# Nanobody design against a DUF4248 domain-containing protein

Target, a bacterial DUF4248 domain-containing protein: MEMRTYTKSELARLYFPMLDADLAMRKLRRWIKQNPALDEALSLCHVSKNADFYSRKQVSLIVEYFDEP

Starting nanobody, numbered sequentially along the chain: QVQLQESGGGLVQPGGSLRLSCAASGDVRRIQDVGWYRQAPGHQRELVAVKLEDGTIKYTESVKGRFTISRDNARKMVYLQMNSLKPEDTAVYYCNAEILLPSSRSPGGYDYWGQGTQVTVSS

Here is the predicted structure of the unmutated complex.
Amino acid sequence: MEMRTYTKSELARLYFPMLDADLAMRKLRRWIKQNPALDEALSLCHVSKNADFYSRKQVSLIVEYFDEP
Amino acid sequence: QVQLQESGGGLVQPGGSLRLSCAASGDVRRIQDVGWYRQAPGHQRELVAVKLEDGTIKYTESVKGRFTISRDNARKMVYLQMNSLKPEDTAVYYCNAEILLPSSRSPGGYDYWGQGTQVTVSS
């Protein structure tokens, strides 16, 4: 995959392609919450938790912990 | 290893009912998200019902009010109660589950699929 900014729905659908966007985003968020080190690292990337996207840095962190989709 | 096995499919008349079961066997620490999907001839596999670990339940629109997903964690079973069946429900039904293995340190589990069970609704 390309390391760039993704919308949260876009990235979640890559990890869970059989789920619709809402369900995929809920599942990816649960995966993140169940990994406190990742959750903390994402919060330190200077991106609002309410943003509809993950920054390039955040995507790289997610892939580091969960591997590429 | 881990396996999912569906059962309970068959031939039924319109308006009838079936209960699909999905047994998870093998070295299972925890079953997280669960779901049922179906595939009719000439169509892509589609979501029928999903139950996320956070308690969220969703059904595809055409089955709402007729189908109920449930699970029994102690027995490692997932169920789909299908009532008021229609010919358009005819498909192979697949169980899907995210399963956390005993040795896993990952926050997420692995996705497993059953081999499918045929449901045929015809007069």

The structures and outcomes on this page are all computed, not measured, so every statement about binding is a prediction.

## 1. E53D

Glu53 sits in CDR2 of the starting binder. The model does not settle on one placement for this binder, so no contact can be assigned to Glu53. Change: E53D. Predicted effect on the binder's hold on the target: looser. Asp53 has no dependable contact either. The charge is the same but the side chain is shorter, so lost reach is a possible reason, though the contacts cannot confirm it. The starting design stays the running best.

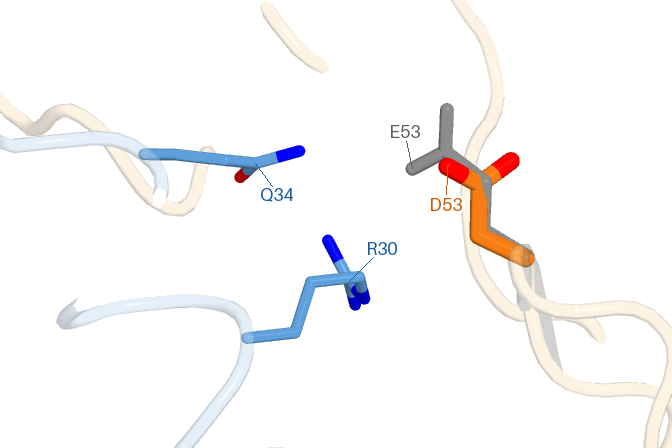
E53D, with the old side chain in gray, the new one in orange, and the target's Arg30 and Gln34 in blue. These views use one predicted model apiece and draw its polar contacts as dashes; some don't hold up in repeat predictions, and the text doesn't count them.

## 2. S103G

Ser103 is in CDR3, and it too has no assignable contact in the starting design. Regarding the target, the S103G variant is predicted to be a better binder than the running best, and it takes over that role. The binder now has a usable modelled placement, yet Gly103 itself has no lasting contact with the target. The benefit is therefore probably indirect. Glycine gives a loop more freedom, which may help CDR3 settle, but the contacts do not show this.

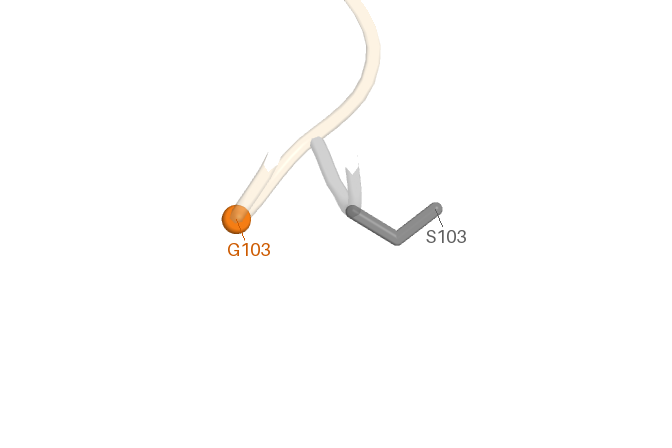
S103G in CDR3, with no target residue close enough to be drawn.

## 3. T56S

Thr56, in CDR2, makes only slight contact with the target's Leu23 and Arg26. T56S is likely, relative to the running best, detrimental to binding the target. The variant has no reliable placement, so nothing can be said about what Ser56 touches. Serine lacks threonine's methyl group, and losing that small nonpolar surface near Leu23 may contribute. The change is dropped.

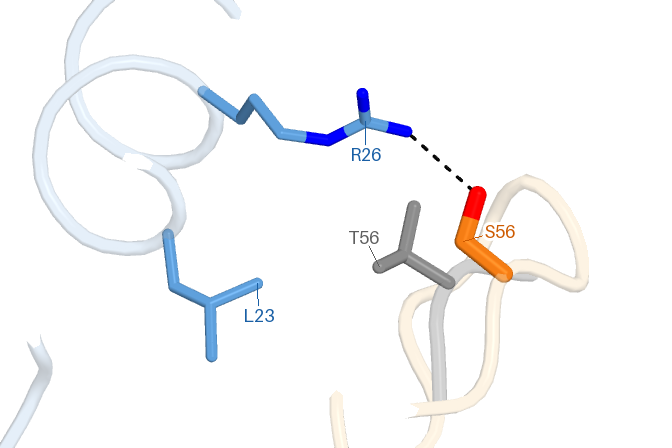
T56S, with the target's Leu23 and Arg26.

## 4. E53F

In the running best, Glu53 lies against the target's Arg30. This change swaps its acid for an aromatic ring. With E53F in place, the target is predicted to be engaged worse than by the running best. The modelled placement becomes uncertain, so no contact can be credited to Phe53. Phenylalanine is bulkier and uncharged, but the contacts do not reveal which difference matters, if either does. Glu53 is kept.

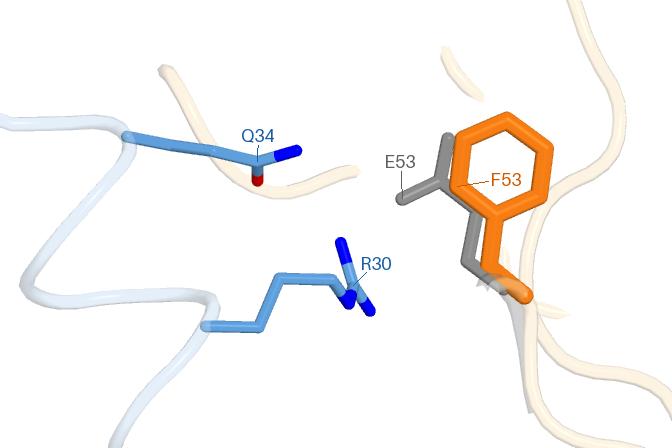
E53F, with the target's Arg30 and Gln34.

## 5. L52V/G108Y

Two changes come together. Leu52, in CDR2, rests against the target's Leu23 and Arg26. Gly108, in CDR3, just grazes Trp31. Change: L52V/G108Y. Predicted effect on the binder's hold on the target: much looser. Neither new residue has a trustworthy contact. Valine is shorter than leucine and may fill less space beside Leu23, while tyrosine adds far more bulk than glycine. Either could be responsible, and this variant cannot separate them. Both are dropped.

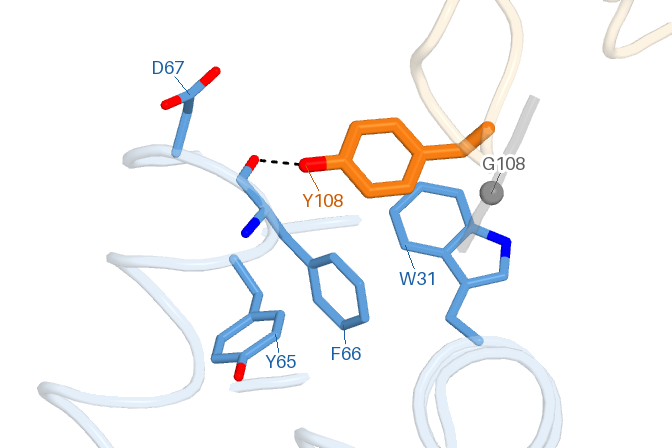
G108Y, from the L52V/G108Y variant, with the target's Trp31, Tyr65, Phe66 and Asp67.

## 6. P107G

Pro107, in CDR3, sits against the target's Phe66. Regarding the target, the P107G variant is predicted to be about as good a binder as the running best. Gly107 trades that one contact for faint ones with Trp31, Gln34, Asn35 and Phe66. The proline ring's surface thus seems to contribute little here, perhaps because the looser contacts make up for it. The change is not carried forward, and Pro107 stays.

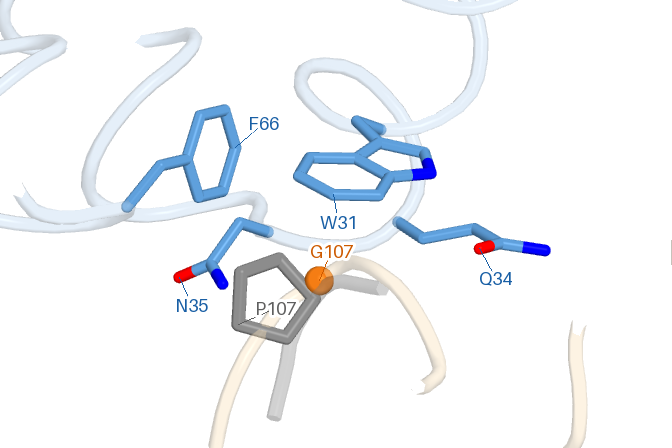
P107G, with the target's Trp31, Gln34, Asn35 and Phe66.

## 7. V50W/P107T

Val50, in CDR2, touches the target's Leu23, and Pro107 still rests on Phe66. Both are replaced at once. V50W/P107T is likely, relative to the running best, strongly detrimental to binding the target. The model finds no dependable placement, so neither Trp50 nor Thr107 has a contact to report. Tryptophan is much larger than valine and may not fit beside Leu23, but the two changes are not tested apart. The running best is unchanged.

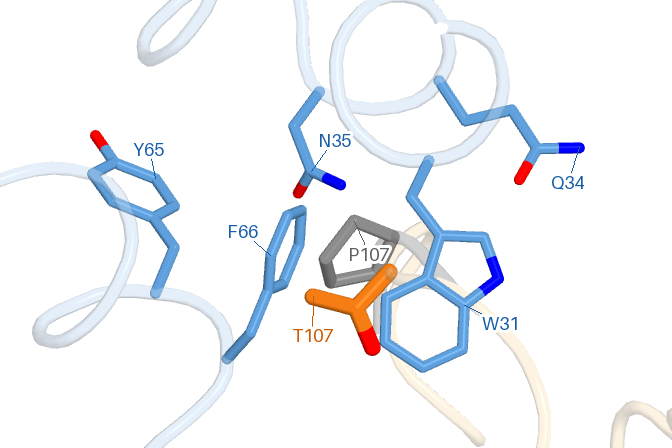
P107T, from the V50W/P107T variant, with the target's Trp31, Gln34, Asn35, Tyr65 and Phe66.

## 8. G108H

Gly108 comes up again, this time alone. It has no side chain and only skims the target's Trp31. With G108H in place, the target is predicted to be engaged far better than by the running best, and the change is carried forward. His108 lies against both Trp31 and Phe66, while neighboring Pro107 shifts from Phe66 to Gln34. The likely reason is that histidine brings an aromatic ring to an aromatic patch where glycine had nothing to offer.

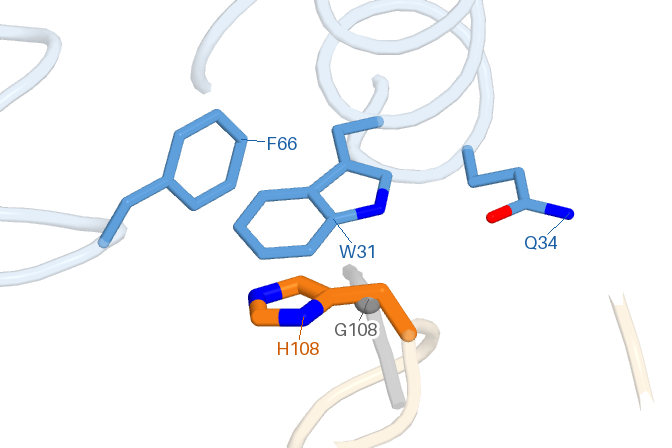
G108H, with the target's Trp31, Gln34 and Phe66.

## 9. P107G

This change returns on the new background, where Pro107 lies against the target's Gln34. Change: P107G. Predicted effect on the binder's hold on the target: tighter. It becomes part of the running best. The backbone of Gly107 now hydrogen-bonds to Asn35. His108 also gains a hydrogen bond to Asn35, and Glu53 gains one to Gln34, while Val50 loses its contact with Leu23. Glycine's flexibility may let the loop reach these polar partners, which would make the new hydrogen bonds the likely source of the gain.

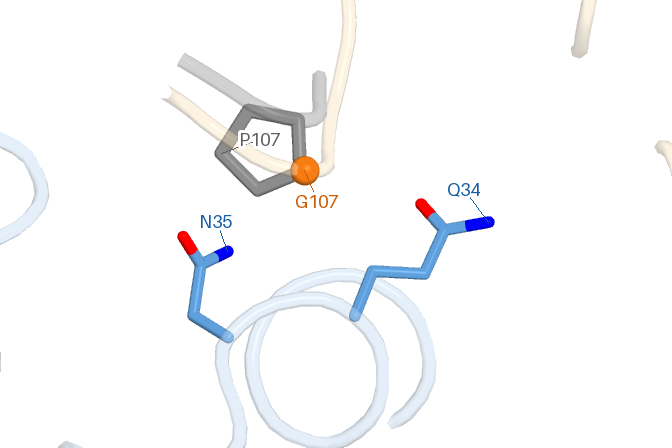
P107G on the His108 background, with the target's Gln34 and Asn35.

## 10. L52R/S106D

Leu52 still rests on the target's Leu23 and Arg26, and Ser106, in CDR3, lightly meets Asn35. Both are changed. Regarding the target, the L52R/S106D variant is predicted to be a far worse binder than the running best. The placement is lost, and with it any reliable contact for Arg52 or Asp106. Arg52 would put a positive charge close to the target's own Arg26, a plausible source of repulsion. The share due to S106D is unknown. Neither change is kept.

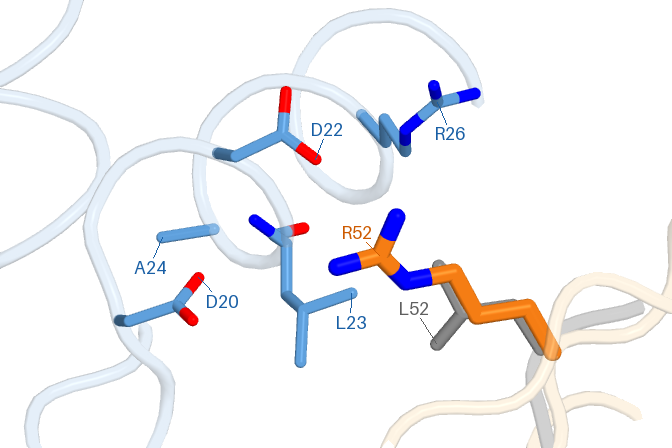
L52R, from the L52R/S106D variant, laid onto the earlier design's pose, with the target's Asp20, Asp22, Leu23, Ala24 and Arg26.

## 11. E98G

Glu98, in CDR3, forms salt bridges with the target's Lys27 and Arg30 and a hydrogen bond with Trp31. Glycine removes the whole side chain. E98G is likely, relative to the running best, strongly detrimental to binding the target. No confident contact remains at position 98. The simplest inference is that the acid is needed to answer two positive charges, and glycine cannot do that. Glu98 stays.

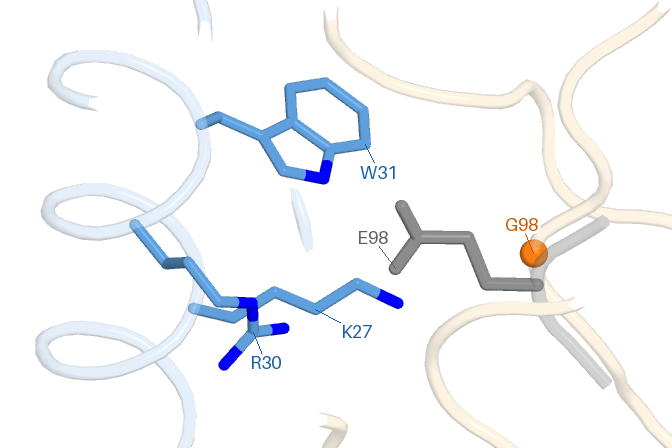
E98G, with the target's Lys27, Arg30 and Trp31.

## 12. E53L/G107D

Glu53 now lies against the target's Arg30, forms a salt bridge with it and hydrogen-bonds to Gln34. Gly107 holds Asn35 through its backbone. With E53L/G107D in place, the target is predicted to be engaged worse than by the running best. Leu53 keeps its contact with Arg30 but not the polar links. Asp107 sits against Gln34, and the backbone bond to Asn35 is gone. Losing that bond may be part of the reason, but the pair leaves the blame undivided. Both changes are dropped.

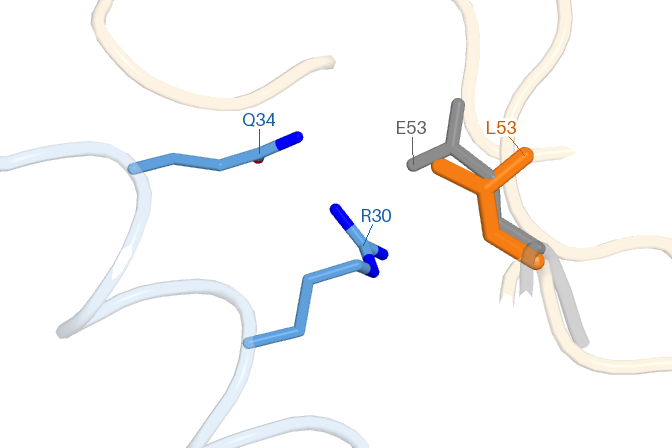
E53L, from the E53L/G107D variant, with the target's Arg30 and Gln34.

## 13. L52D

Here Leu52, still set against the target's Leu23 and Arg26, is changed on its own. Change: L52D. Predicted effect on the binder's hold on the target: much looser. Asp52 has no trustworthy contact. An acid might have been expected to suit Arg26, so the result suggests that nonpolar contact with Leu23 matters more here than an added charge. Leu52 remains.

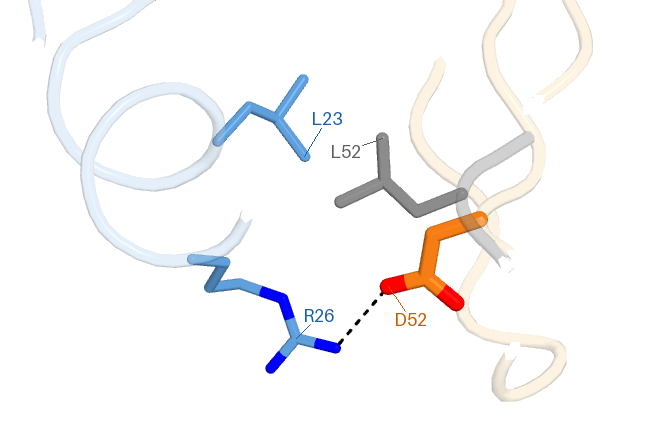
L52D, with the target's Leu23 and Arg26.

## 14. V28I/E53Y

Val28, in CDR1, has no lasting contact with the target. Glu53 has its contact and salt bridge with Arg30 and its hydrogen bond to Gln34. Regarding the target, the V28I/E53Y variant is predicted to be a better binder than the running best, and both changes are carried forward. Ile28 still meets nothing on the target. Tyr53 stays against Arg30 but gives up the salt bridge and the hydrogen bond. The contacts therefore do not explain the gain, and the pair does not show which change brings it.

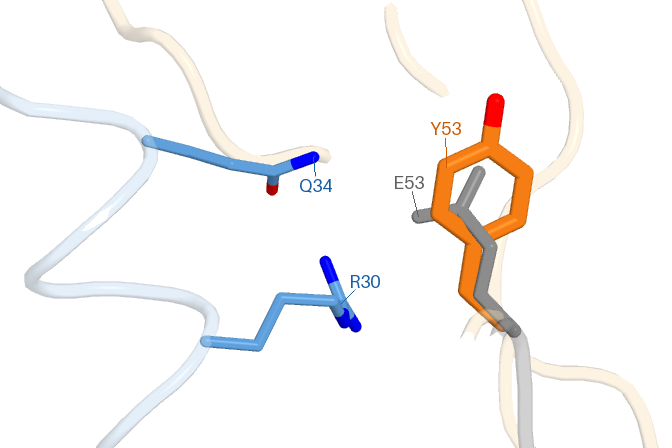
E53Y, from the V28I/E53Y variant, with the target's Arg30 and Gln34.

## 15. D33I

Asp33, in CDR1, lies against the target's Lys27 and forms salt bridges with Lys27 and Arg30. D33I is likely, relative to the running best, strongly detrimental to binding the target. The placement becomes unreliable, and Ile33 has no contact to report. Isoleucine cannot pair with either positive charge, which is the probable reason. Asp33 is kept.

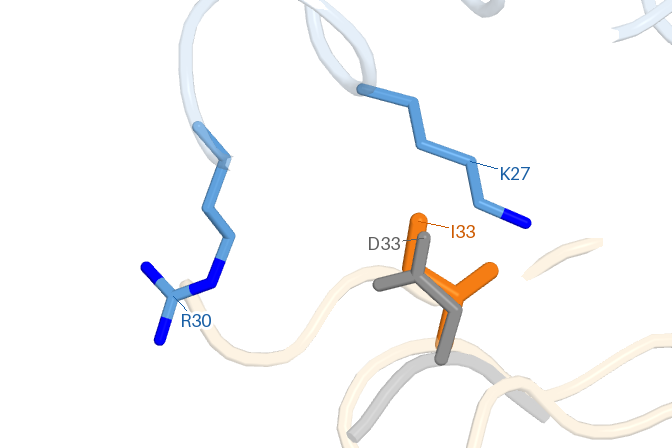
D33I, with the target's Lys27 and Arg30.

## 16. Y53L

Tyr53 lies against the target's Arg30. With Y53L in place, the target is predicted to be engaged about as well as by the running best. Leu53 also rests on Arg30. An aromatic ring therefore does not seem essential at this position, and leucine's nonpolar side chain appears to serve about equally. The change is not carried forward, so Tyr53 stays.

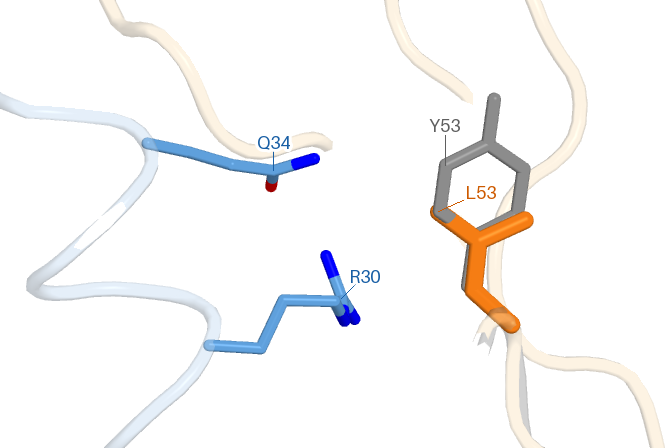
Y53L, with the target's Arg30 and Gln34.

## 17. Q32N/Y110K

Gln32, in CDR1, touches the target's Arg30 and hydrogen-bonds to Gln34. Tyr110, in CDR3, has no lasting contact. Change: Q32N/Y110K. Predicted effect on the binder's hold on the target: neither clearly tighter nor looser. Asn32 keeps Arg30 but loses the bond to Gln34, perhaps because its side chain is shorter. Lys110 meets nothing. That bond may matter little, or the second change may offset its loss. Neither change is adopted.

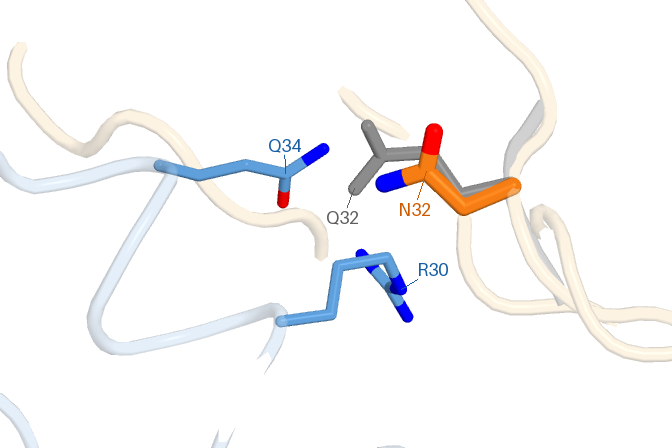
Q32N, from the Q32N/Y110K variant, with the target's Arg30 and Gln34.

## The overall best

The overall best is the variant from trial 14, which carries V28I, E53Y, S103G, P107G and G108H. It is predicted to bind far better than the starting design.

Final nanobody: QVQLQESGGGLVQPGGSLRLSCAASGDIRRIQDVGWYRQAPGHQRELVAVKLYDGTIKYTESVKGRFTISRDNARKMVYLQMNSLKPEDTAVYYCNAEILLPGSRSGHGYDYWGQGTQVTVSS

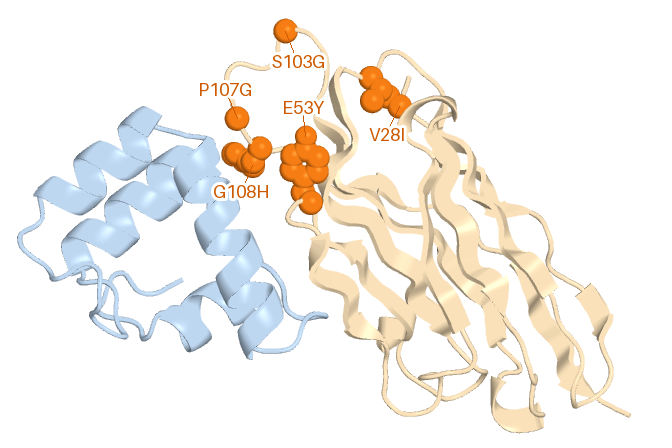
The whole final complex, with the target in pale blue, the binder in pale orange, and the side chains that differ from the start as orange spheres.

## What this target wants from a binder

The predictions favor acids facing the target's basic helix residues. Glu98 and Asp33 both pair with Lys27 and Arg30, and replacing either with an uncharged residue costs a great deal. Asp54, never varied, pairs with Arg26.

Position 52 favors leucine against Leu23. Aspartate alone fails badly there, and valine and arginine fail in pairs that leave their own share open. Nearby, Thr56 is favored over serine.

Position 108 favors histidine, which meets Trp31 and Phe66 and hydrogen-bonds to Asn35. Tyrosine there is only tested alongside L52V, so it is not ruled out. Glycine suits position 107 once His108 is present, since its backbone can bond to Asn35. Aspartate and threonine look doubtful there, but each is tested only in a pair.

Position 53 is harder to read. Tyrosine and leucine look equivalent in the final background, whereas aspartate and phenylalanine do worse in earlier ones. Gly103 helps without touching the target, so loop behavior deserves attention as well as contacts.

Other modelled contacts are untested: Tyr37, Arg45 and Trp113 around the target's Met18, and Lys58 with Asp20 and Leu23. They are reasonable to preserve. Above all, the predictions advise against removing the acids that face Lys27 and Arg30, or placing a charge where Leu52 meets Leu23.